Engineer: The target is 4a-hydroxytetrahydrobiopterin dehydratase from Chloroflexota: MHSLWKQSCDRLNRKSIPMSEEELVDIAKLLPTWRIECFENARTIRKVFNFDSSIIASLFVQKLSDIQDEENHHAKITIDGKKVDVIWWTHLFNNLHRNDFVMAAKTDFLYLGIPGRA

The starting design is an antibody Fv: VH: EVQLVESGGGLVKPGGSLRLSCAASGFTFSSYWMHWVRQTPEKRLEWVATIDQDGSEKYFPDSVKGRFTISRDNAKNSLYLQMNSLRAEDTAVYYCARGGGESGHGFTWGMDVWGQGTTVTVSS VL: DIVMTQTPLSLSVTPGQPASISCKSSQRLKGRFRLTVYNWYLQKPGQSPQLLIYYDEFRASGVPDRFSGSGSGTDFTLKISRVEAEDVGVYYCMQLTYFLITFGGGTKVEIK

Here is the predicted structure of the unmutated complex.
């Protein structure tokens, strides 16, 4: 299990910059099941999670909400029955920052521990 | 059929050392996170140590950190707890317990199988 | 650090009546990762602890459906809809966060 999920998000300000293309390539290798794609004119990282029931999908979202609040960084999350679609990006840049990959790793860690994942 | 059997408990003087063993059978040992938990004479349960499937992750509470070491030998289906610099407050029944398996990790899963325990008494 | 407070400390129940045990965490939310889950264990006299409820609300294999776990945030409850003689023992809650495992102090359940 890689250690990216153990890291904390950086607090961002006006001097913060988006991730370089070289940094993005390197860190994306740690999260091969996440897709980098455009969403609403932002570069994002996205993954769909599957569960045995909508009740378990809701539990996953509830636990993910706690993690988001702790790190003060929030995804677009869509529940569709037994599936949860998670999209991370940094609104300050409409682009990816290291924080987005830290949160994606925490999302994966949560998923691997939840009973009844598909 | 899933079994955990602890051994190696005994009487030891303060400052001494003791090594506990846990023999696992009836499941794929290498696929599971494993734990040690102790029960004090006052019947309190206290977590002691956790190890992941290949031993790359190990976790301890502050009360034993630096004094206790956890290890596993997956070829022998065995879990170990090395206890050094023992104190009277380490007196307890020590259980090994099975944690998260192929479908999980040790941070969120219960300890679903417990051994019978082995007694450690630290007394002058 | 998370402190788990369990109430009541003991409970004497007439057979067939419901029982409820409460577990509250201190909400010490310091740290880098806040994934928190709750388990419940029963230790019958002379036995090792056995898992009843894991991941807040899931019953372990072989646990009767008269046992249920519920709650959210820092307040969790174990309910026994109808207490039976075999249910006597000490009940422990357990909480996990950032691989810090903390047990409650226990609730002794006896039959009146």
């Amino acid at each position: 299990m890689h250690s990216l999920w153990k890291q904390s998000c950086d607090r961002l300000n006006r001097k913060s910059i988006p991730m370089s293309e070289e940094e993005l390539v390197d860190i994306a290798k740690l999260l091969p099941t996440w897709r980098i794609e455009c969403f609403e004119n932002a570069r994002t990282i996205r993954k769909v999670f599957n569960f045995d029931s909508s009740i378990i999908a809701s539990l996953f979202v509830q636990k993910l909400s706690d993690i988001q609040d702790e790190e003060n960084h929030h995804a677009k999350i869509t529940i569709d029955g037994k599936k949860v679609d998670v999209i991370w990006w940094t609104h300050l840049f409409n682009n990816l920052h290291r924080n987005d990959f830290v949160m994606a790793a925490k999302t994966d860690f949560l998923y691997l521990g939840i009973p009844g994942r598909a | 059929e899933v079994q955990l059997v602890e051994s190696g408990g005994g009487l030891v003087k303060p400052g001494g050392s003791l090594r506990l063993s846990c023999a696992a059978s009836g499941f794929t040992f290498s696929s599971y996170w494993m734990h040690w938990v102790r029960q004090t004479p006052e019947k309190r349960l206290e977590w002691v140590a956790t190890i992941d499937q290949d031993g790359s992750e190990k976790y301890f509470p502050d009360s034993v950190k630096g004094r206790f070491t956890i290890s596993r030998d997956n070829a022998k289906n065995s879990l170990y707890l090395q206890m050094n610099s023992l104190r009277a407050e380490d007196t307890a029944v020590y259980y090994c317990a099975r944690g998260g398996g192929e479908s999980g990790h040790g941070f969120t899963w219960g300890m679903d199988v417990w051994g019978q325990g082995t007694t450690v008494t630290v007394s002058s | 650090d998370i402190v788990m407070t369990q109430t009541p400390l003991s409970l004497s129940v007439t057979p067939g009546q419901p029982a409820s045990i409460s577990c509250k965490s201190s909400q010490r939310l310091k740290g880098r990762f806040r994934l928190t889950v709750y388990n419940w264990y029963l230790q019958k006299p002379g036995q090792s602890p056995q898992l009843l409820i894991y991941y807040d609300e899931f019953r372990a294999s072989g646990v009767p459906d008269r046992f249920s776990g519920s709650g959210s945030g820092t307040d969790f409850t174990l309910k026994i809809s109808r207490v039976e003689a075999e249910d006597v023992g000490v009940y422990y809650c357990m909480q996990l966060t950032y691989f810090l495992i903390t047990f409650g102090g226990g609730t002794k359940v006896e039959i009146k």

Numbering runs sequentially along each chain. How does the design sit?

Analyst: Nothing here is measured in a lab: structures and outcomes are all computer predictions. Heavy CDR-H3 lies against target Phe109 and hydrogen-bonds to the backbone of target Gly113. Light CDR-L1 covers a helical surface around target Ile67 and Leu110, while light CDR-L2 rests on target Leu59 and Pro115. Salt bridges reach target Lys6, Lys63 and Glu70.

Engineer: The first round combines heavy His105Lys with light Phe33Ile and Arg34Asn. The histidine hydrogen-bonds to the target backbone at Phe109 and Gly113, the phenylalanine touches target Trp5, Ile67, Lys106 and Phe109, and the arginine pairs with target Glu70. What happens to recognition?

Analyst: Predicted recognition suffers badly, so the starting design remains the template, our best so far. No reliable pose emerges. Losing two rings and a salt bridge may be responsible, but the swaps cannot be separated.

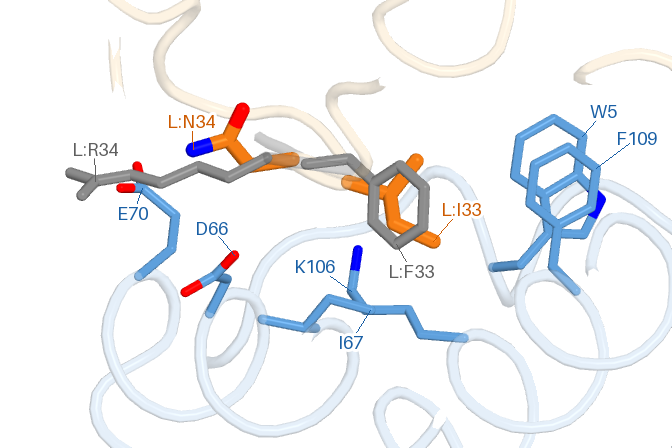
Light Phe33Ile and Arg34Asn, old side chains gray and new ones orange, with target Trp5, Ile67, Glu70 and Phe109 in blue. Dashes in these pictures mark polar contacts in a single prediction; only those that persist from model to model count as bonds in the text.

Engineer: Next come light Leu29Arg, Arg34Tyr and Phe58Leu. Leu29 has no lasting contact, Arg34 has its salt bridge, and Phe58 covers target Ile56, Leu59 and Pro115. Does the binder stick better?

Analyst: No, predicted binding stays roughly where it was, and the template stands. Light Arg29 makes no stable contact, light Tyr34 leans on target Glu70, and light Leu58 covers the same hydrophobic patch. That salt bridge seems dispensable here.

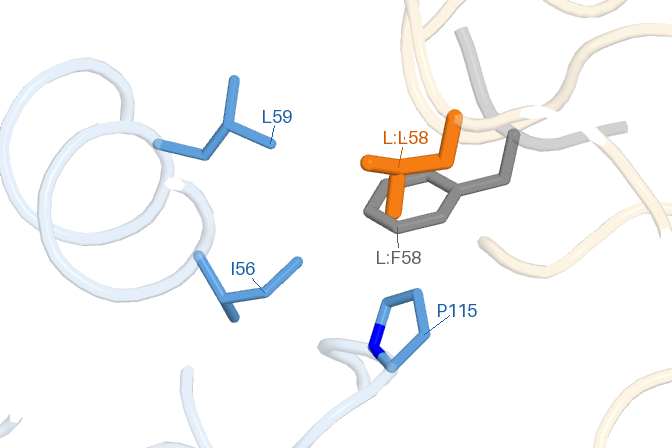
Light Phe58Leu with target Ile56, Leu59 and Pro115.

Engineer: Take heavy His105Gln and Trp109Ser with light Tyr98His. Both heavy residues hydrogen-bond to target Gly113, the tryptophan also meets target Pro115, and the tyrosine has no regular partner. Is affinity intact?

Analyst: No, predicted affinity drops sharply. The binder has no dependable placement, so I can only suspect that removing two CDR-H3 rings loosens its hold around target Gly113.

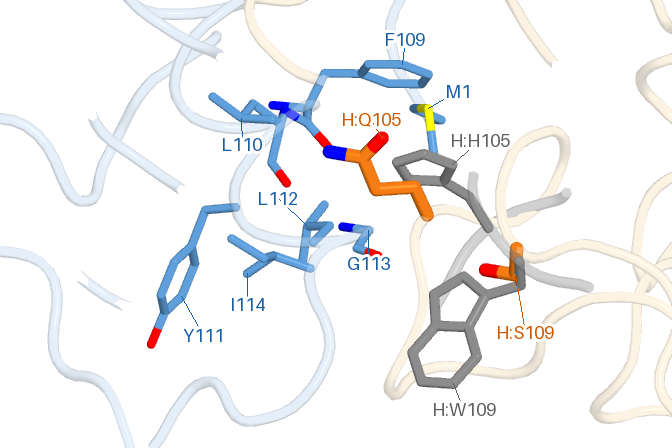
Heavy His105Gln and Trp109Ser, overlaid on the template's pose, with target Phe109, Leu112 and Gly113.

Engineer: Now heavy Glu57Tyr with light Tyr55Trp and Phe58Met. The glutamate pairs with target Lys6, and both light rings touch target Leu59 and Pro115. Is the binder likely to be stickier?

Analyst: No, it is predicted to be far less sticky. Without a trustworthy pose, contacts cannot tell us which swap matters.

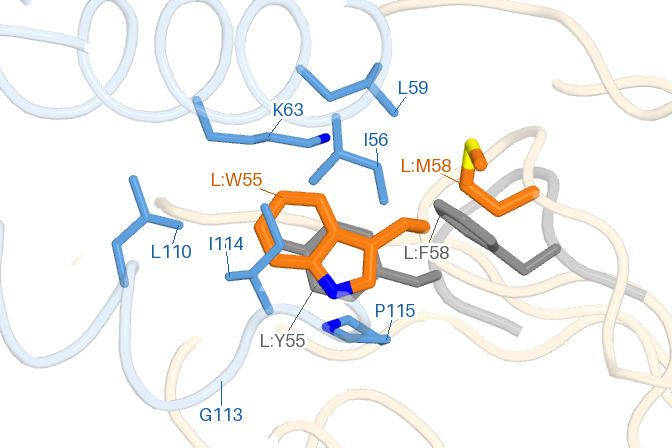
Light Tyr55Trp and Phe58Met with target Ile56, Leu59, Ile114 and Pro115.

Engineer: Heavy Glu57Asp alone shortens the partner of target Lys6. Gain, loss or no change?

Analyst: Essentially no predicted change, so we keep the template. Aspartate preserves the salt bridge, suggesting that either acid can reach. The backbones of light Gly31 and Arg32 also gain hydrogen bonds to target Glu70, without evident benefit.

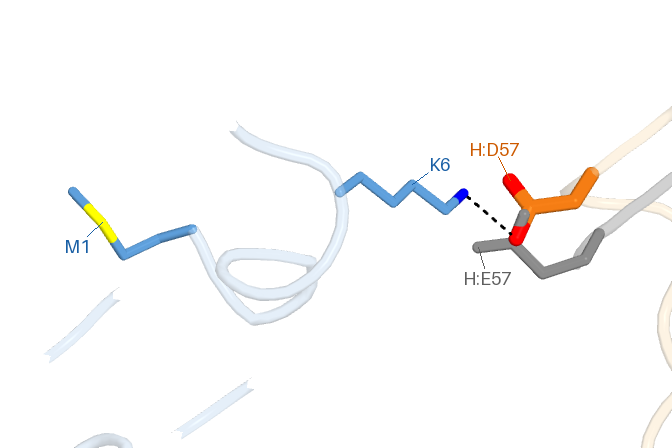
Heavy Glu57Asp with target Met1 and Lys6.

Engineer: Consider heavy Gln53Arg and Trp109Tyr with light Tyr38Phe. Only the tryptophan consistently touches the target, at Gly113 and Pro115. How does recognition respond?

Analyst: Predicted recognition suffers greatly, and the pose becomes uncertain. Tyrosine may fit poorly, or the other swaps may disturb the loops indirectly.

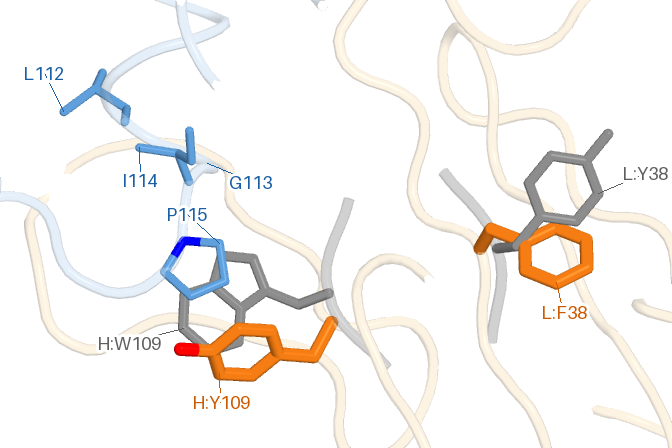
Heavy Trp109Tyr and light Tyr38Phe, overlaid on the template's pose, with target Gly113, Ile114 and Pro115.

Engineer: Heavy Gly106Pro changes a CDR-H3 residue with no stable target contact. Does it make the binder stick better?

Analyst: Yes, it improves predicted binding and becomes the template. The proline rests against target Phe109, and light Tyr98 gains a hydrogen bond to target Lys6, although heavy Trp109 loses its bond to target Gly113 and its contact with Pro115. Proline probably stiffens the loop while adding nonpolar surface.

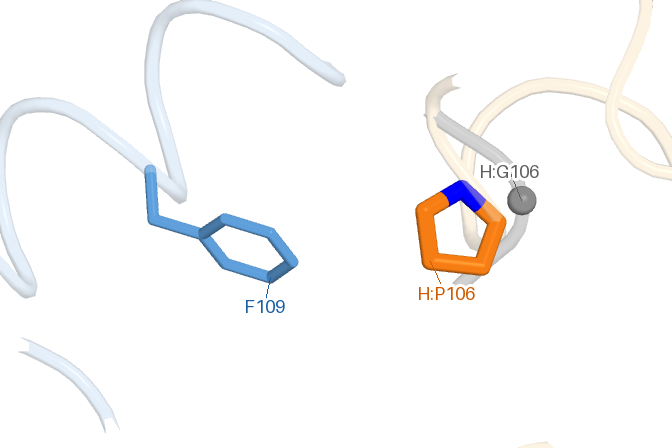
Heavy Gly106Pro with target Phe109.

Engineer: In this template, light Phe58 touches target Leu59 and Pro115. Does light Phe58Ile leave affinity intact?

Analyst: No, computed affinity drops steeply. Isoleucine keeps only target Pro115, and heavy His105 loses its bond to target Gly113, though heavy Thr108 now presses against that glycine. Since leucine is tolerated in an earlier combination, shape may be the problem: isoleucine branches closer to the backbone.

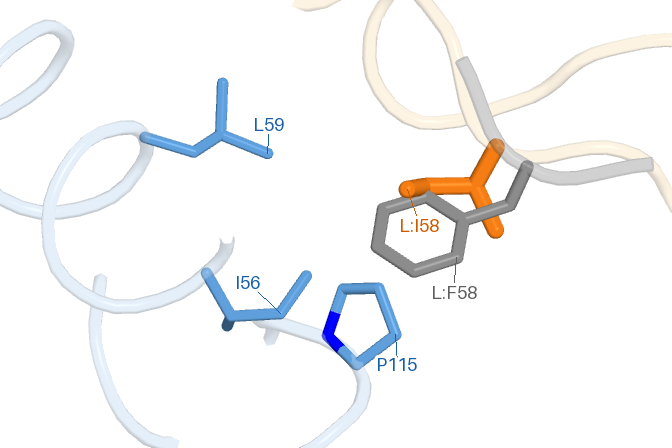
Light Phe58Ile with target Ile56, Leu59 and Pro115.

Engineer: This round joins heavy Glu57Asp with light Tyr55Trp and Phe58Trp. The glutamate meets target Lys6, while the rings share target Leu59 and Pro115. Likely stickier?

Analyst: No, it is expected to be much less sticky, and no convincing pose appears. The aspartate is neutral alone in the starting design, so suspicion falls on the two tryptophans, which may crowd one patch.

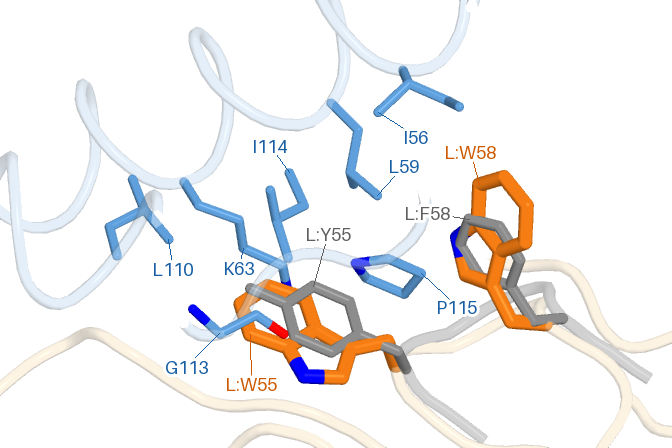
Light Tyr55Trp and Phe58Trp with target Ile56, Leu59, Ile114 and Pro115.

Engineer: Next are heavy Ser103Asp with light Glu57Ile and Tyr98Pro. The serine currently has no firm contact, the glutamate grazes target Leu59, and the tyrosine touches target Trp5 and hydrogen-bonds to Lys6. Gain, loss or no change?

Analyst: A predicted gain, and all three enter the template. Heavy Asp103 makes a backbone hydrogen bond to target Arg117, light Ile57 settles against target Leu59, and light Pro98 meets target Trp5 and Phe109. Light Phe99 also reaches target Trp5, while heavy Pro106 leaves target Phe109. Better nonpolar coverage may explain it, but no single swap can take credit.

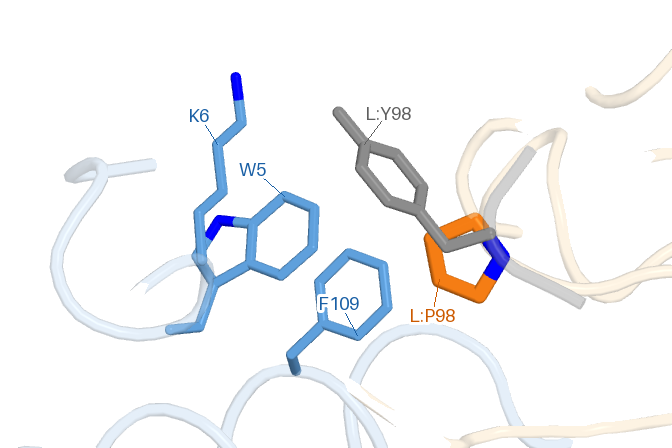
Light Tyr98Pro with target Trp5, Lys6 and Phe109.

Engineer: Now light Phe33Tyr, Leu35Thr and Phe58Tyr. Phe33 sits among target Trp5, Ile67, Lys106 and Phe109; Leu35 touches target Lys63, Phe109 and Leu110; Phe58 covers target Ile56, Leu59 and Pro115. What is the effect on recognition?

Analyst: Modelled recognition suffers severely. Light Tyr33 retains only target Trp5, and light Thr35 touches just target Lys63 and Ile67. Light Tyr58 holds only target Pro115, adding a hydrogen bond to its backbone, and light Pro98 loses its contacts. Together, the added hydroxyls probably suit these greasy surfaces poorly.

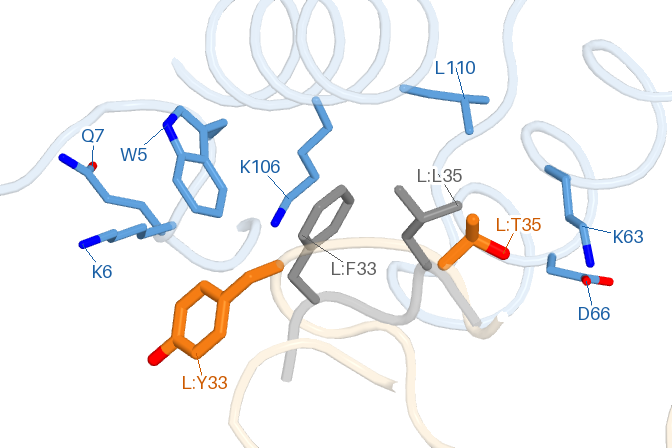
Light Phe33Tyr and Leu35Thr with target Trp5, Lys63, Lys106 and Leu110.

Engineer: Light Tyr54Leu, Tyr55Trp and Phe58Tyr all replace rings touching target Pro115, the first in the framework. Does this combination stick better?

Analyst: No, predicted binding stays about level, and the template is unchanged. Light Leu54 loses contact, but light Trp55 reaches target Leu110 and hydrogen-bonds to the Gly113 backbone, while light Tyr58 touches target Ile56 and Pro115. Gains may offset losses. Both new rings are thus tolerated in this setting, perhaps because the smaller leucine leaves room.

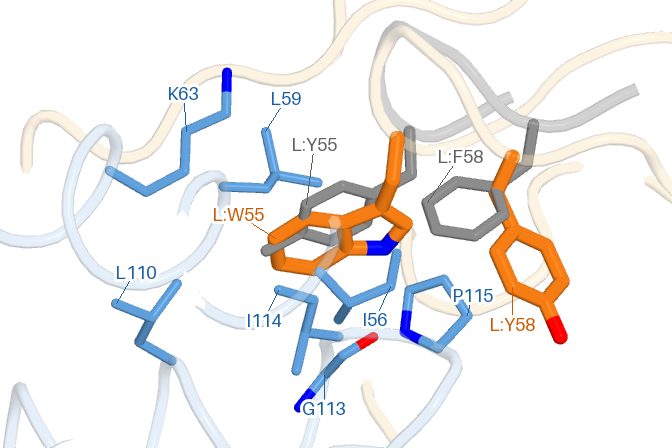
Light Tyr55Trp and Phe58Tyr with target Ile56, Leu110, Gly113 and Pro115.

Engineer: Take heavy Phe107Leu with light Leu96Gln and Phe99Tyr. In this template only light Phe99 has persistent contacts, with target Trp5 and Lys6. Is affinity left as it was?

Analyst: No, predicted affinity actually increases, making this the template. Heavy Leu107 only brushes target Phe109, light Tyr99 skims target Trp5 and Lys6, and light Gln96 has no stable contact. Elsewhere, heavy Pro106 regains target Phe109, heavy Thr108 meets target Pro115, and light Arg34 replaces light Gly31 in backbone bonding to target Glu70. The new residues' own contacts explain little; the loops may settle differently.

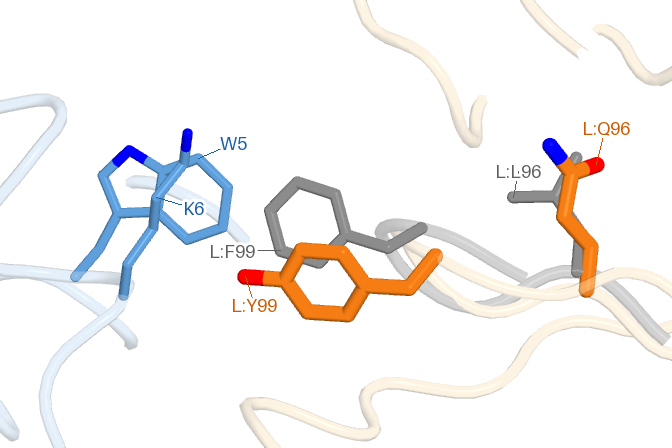
Light Phe99Tyr and Leu96Gln with target Trp5 and Lys6.

Engineer: Light Tyr55Pro replaces a ring lying across target Leu59, Gly113, Ile114 and Pro115. Is that likely to be stickier?

Analyst: No, the prediction is far less sticky. Proline keeps only target Pro115, which light Tyr54 and heavy Thr108 both lose, and Thr108's bond to target Gly113 disappears. Proline is probably too small to span the patch and may distort the loop.

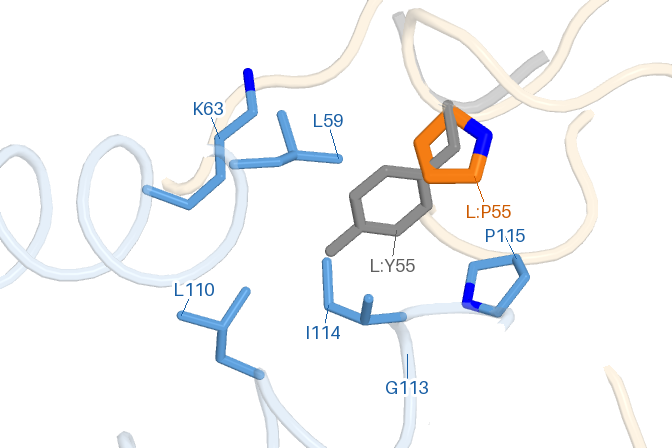
Light Tyr55Pro with target Leu59, Gly113, Ile114 and Pro115.

Engineer: Which design ranks highest overall?

Analyst: The one carrying heavy Ser103Asp, Gly106Pro and Phe107Leu with light Glu57Ile, Leu96Gln, Tyr98Pro and Phe99Tyr. It ranks far above the start, with a confidently predicted interface: VH: EVQLVESGGGLVKPGGSLRLSCAASGFTFSSYWMHWVRQTPEKRLEWVATIDQDGSEKYFPDSVKGRFTISRDNAKNSLYLQMNSLRAEDTAVYYCARGGGEDGHPLTWGMDVWGQGTTVTVSS VL: DIVMTQTPLSLSVTPGQPASISCKSSQRLKGRFRLTVYNWYLQKPGQSPQLLIYYDIFRASGVPDRFSGSGSGTDFTLKISRVEAEDVGVYYCMQQTPYLITFGGGTKVEIK

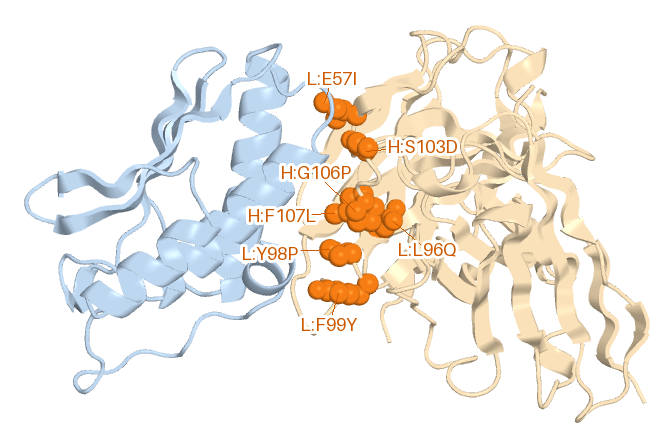
The final complex, target pale blue and binder pale orange, with side chains that differ from the start as orange spheres.

Engineer: What does this target want from a binder?

Analyst: The predictions favor nonpolar cover on two patches. Around target Phe109, that means light Phe33 and Leu35, with prolines at heavy 106 and light 98. Around target Leu59 and Pro115, it means a large aromatic at light 55, phenylalanine or perhaps leucine at light 58, and possibly isoleucine at light 57. Heavy His105 and Thr108 hydrogen-bond to the target backbone at Gly113, while acids at heavy 57 and light 56 pair with target Lys6 and Lys63.

The clearest things to avoid are proline at light 55 and isoleucine at light 58. With less certainty, because those swaps come in groups, the predictions also disfavor replacing heavy His105 or Trp109, adding polarity at light 33 and 35, and placing tryptophans at both light 55 and 58.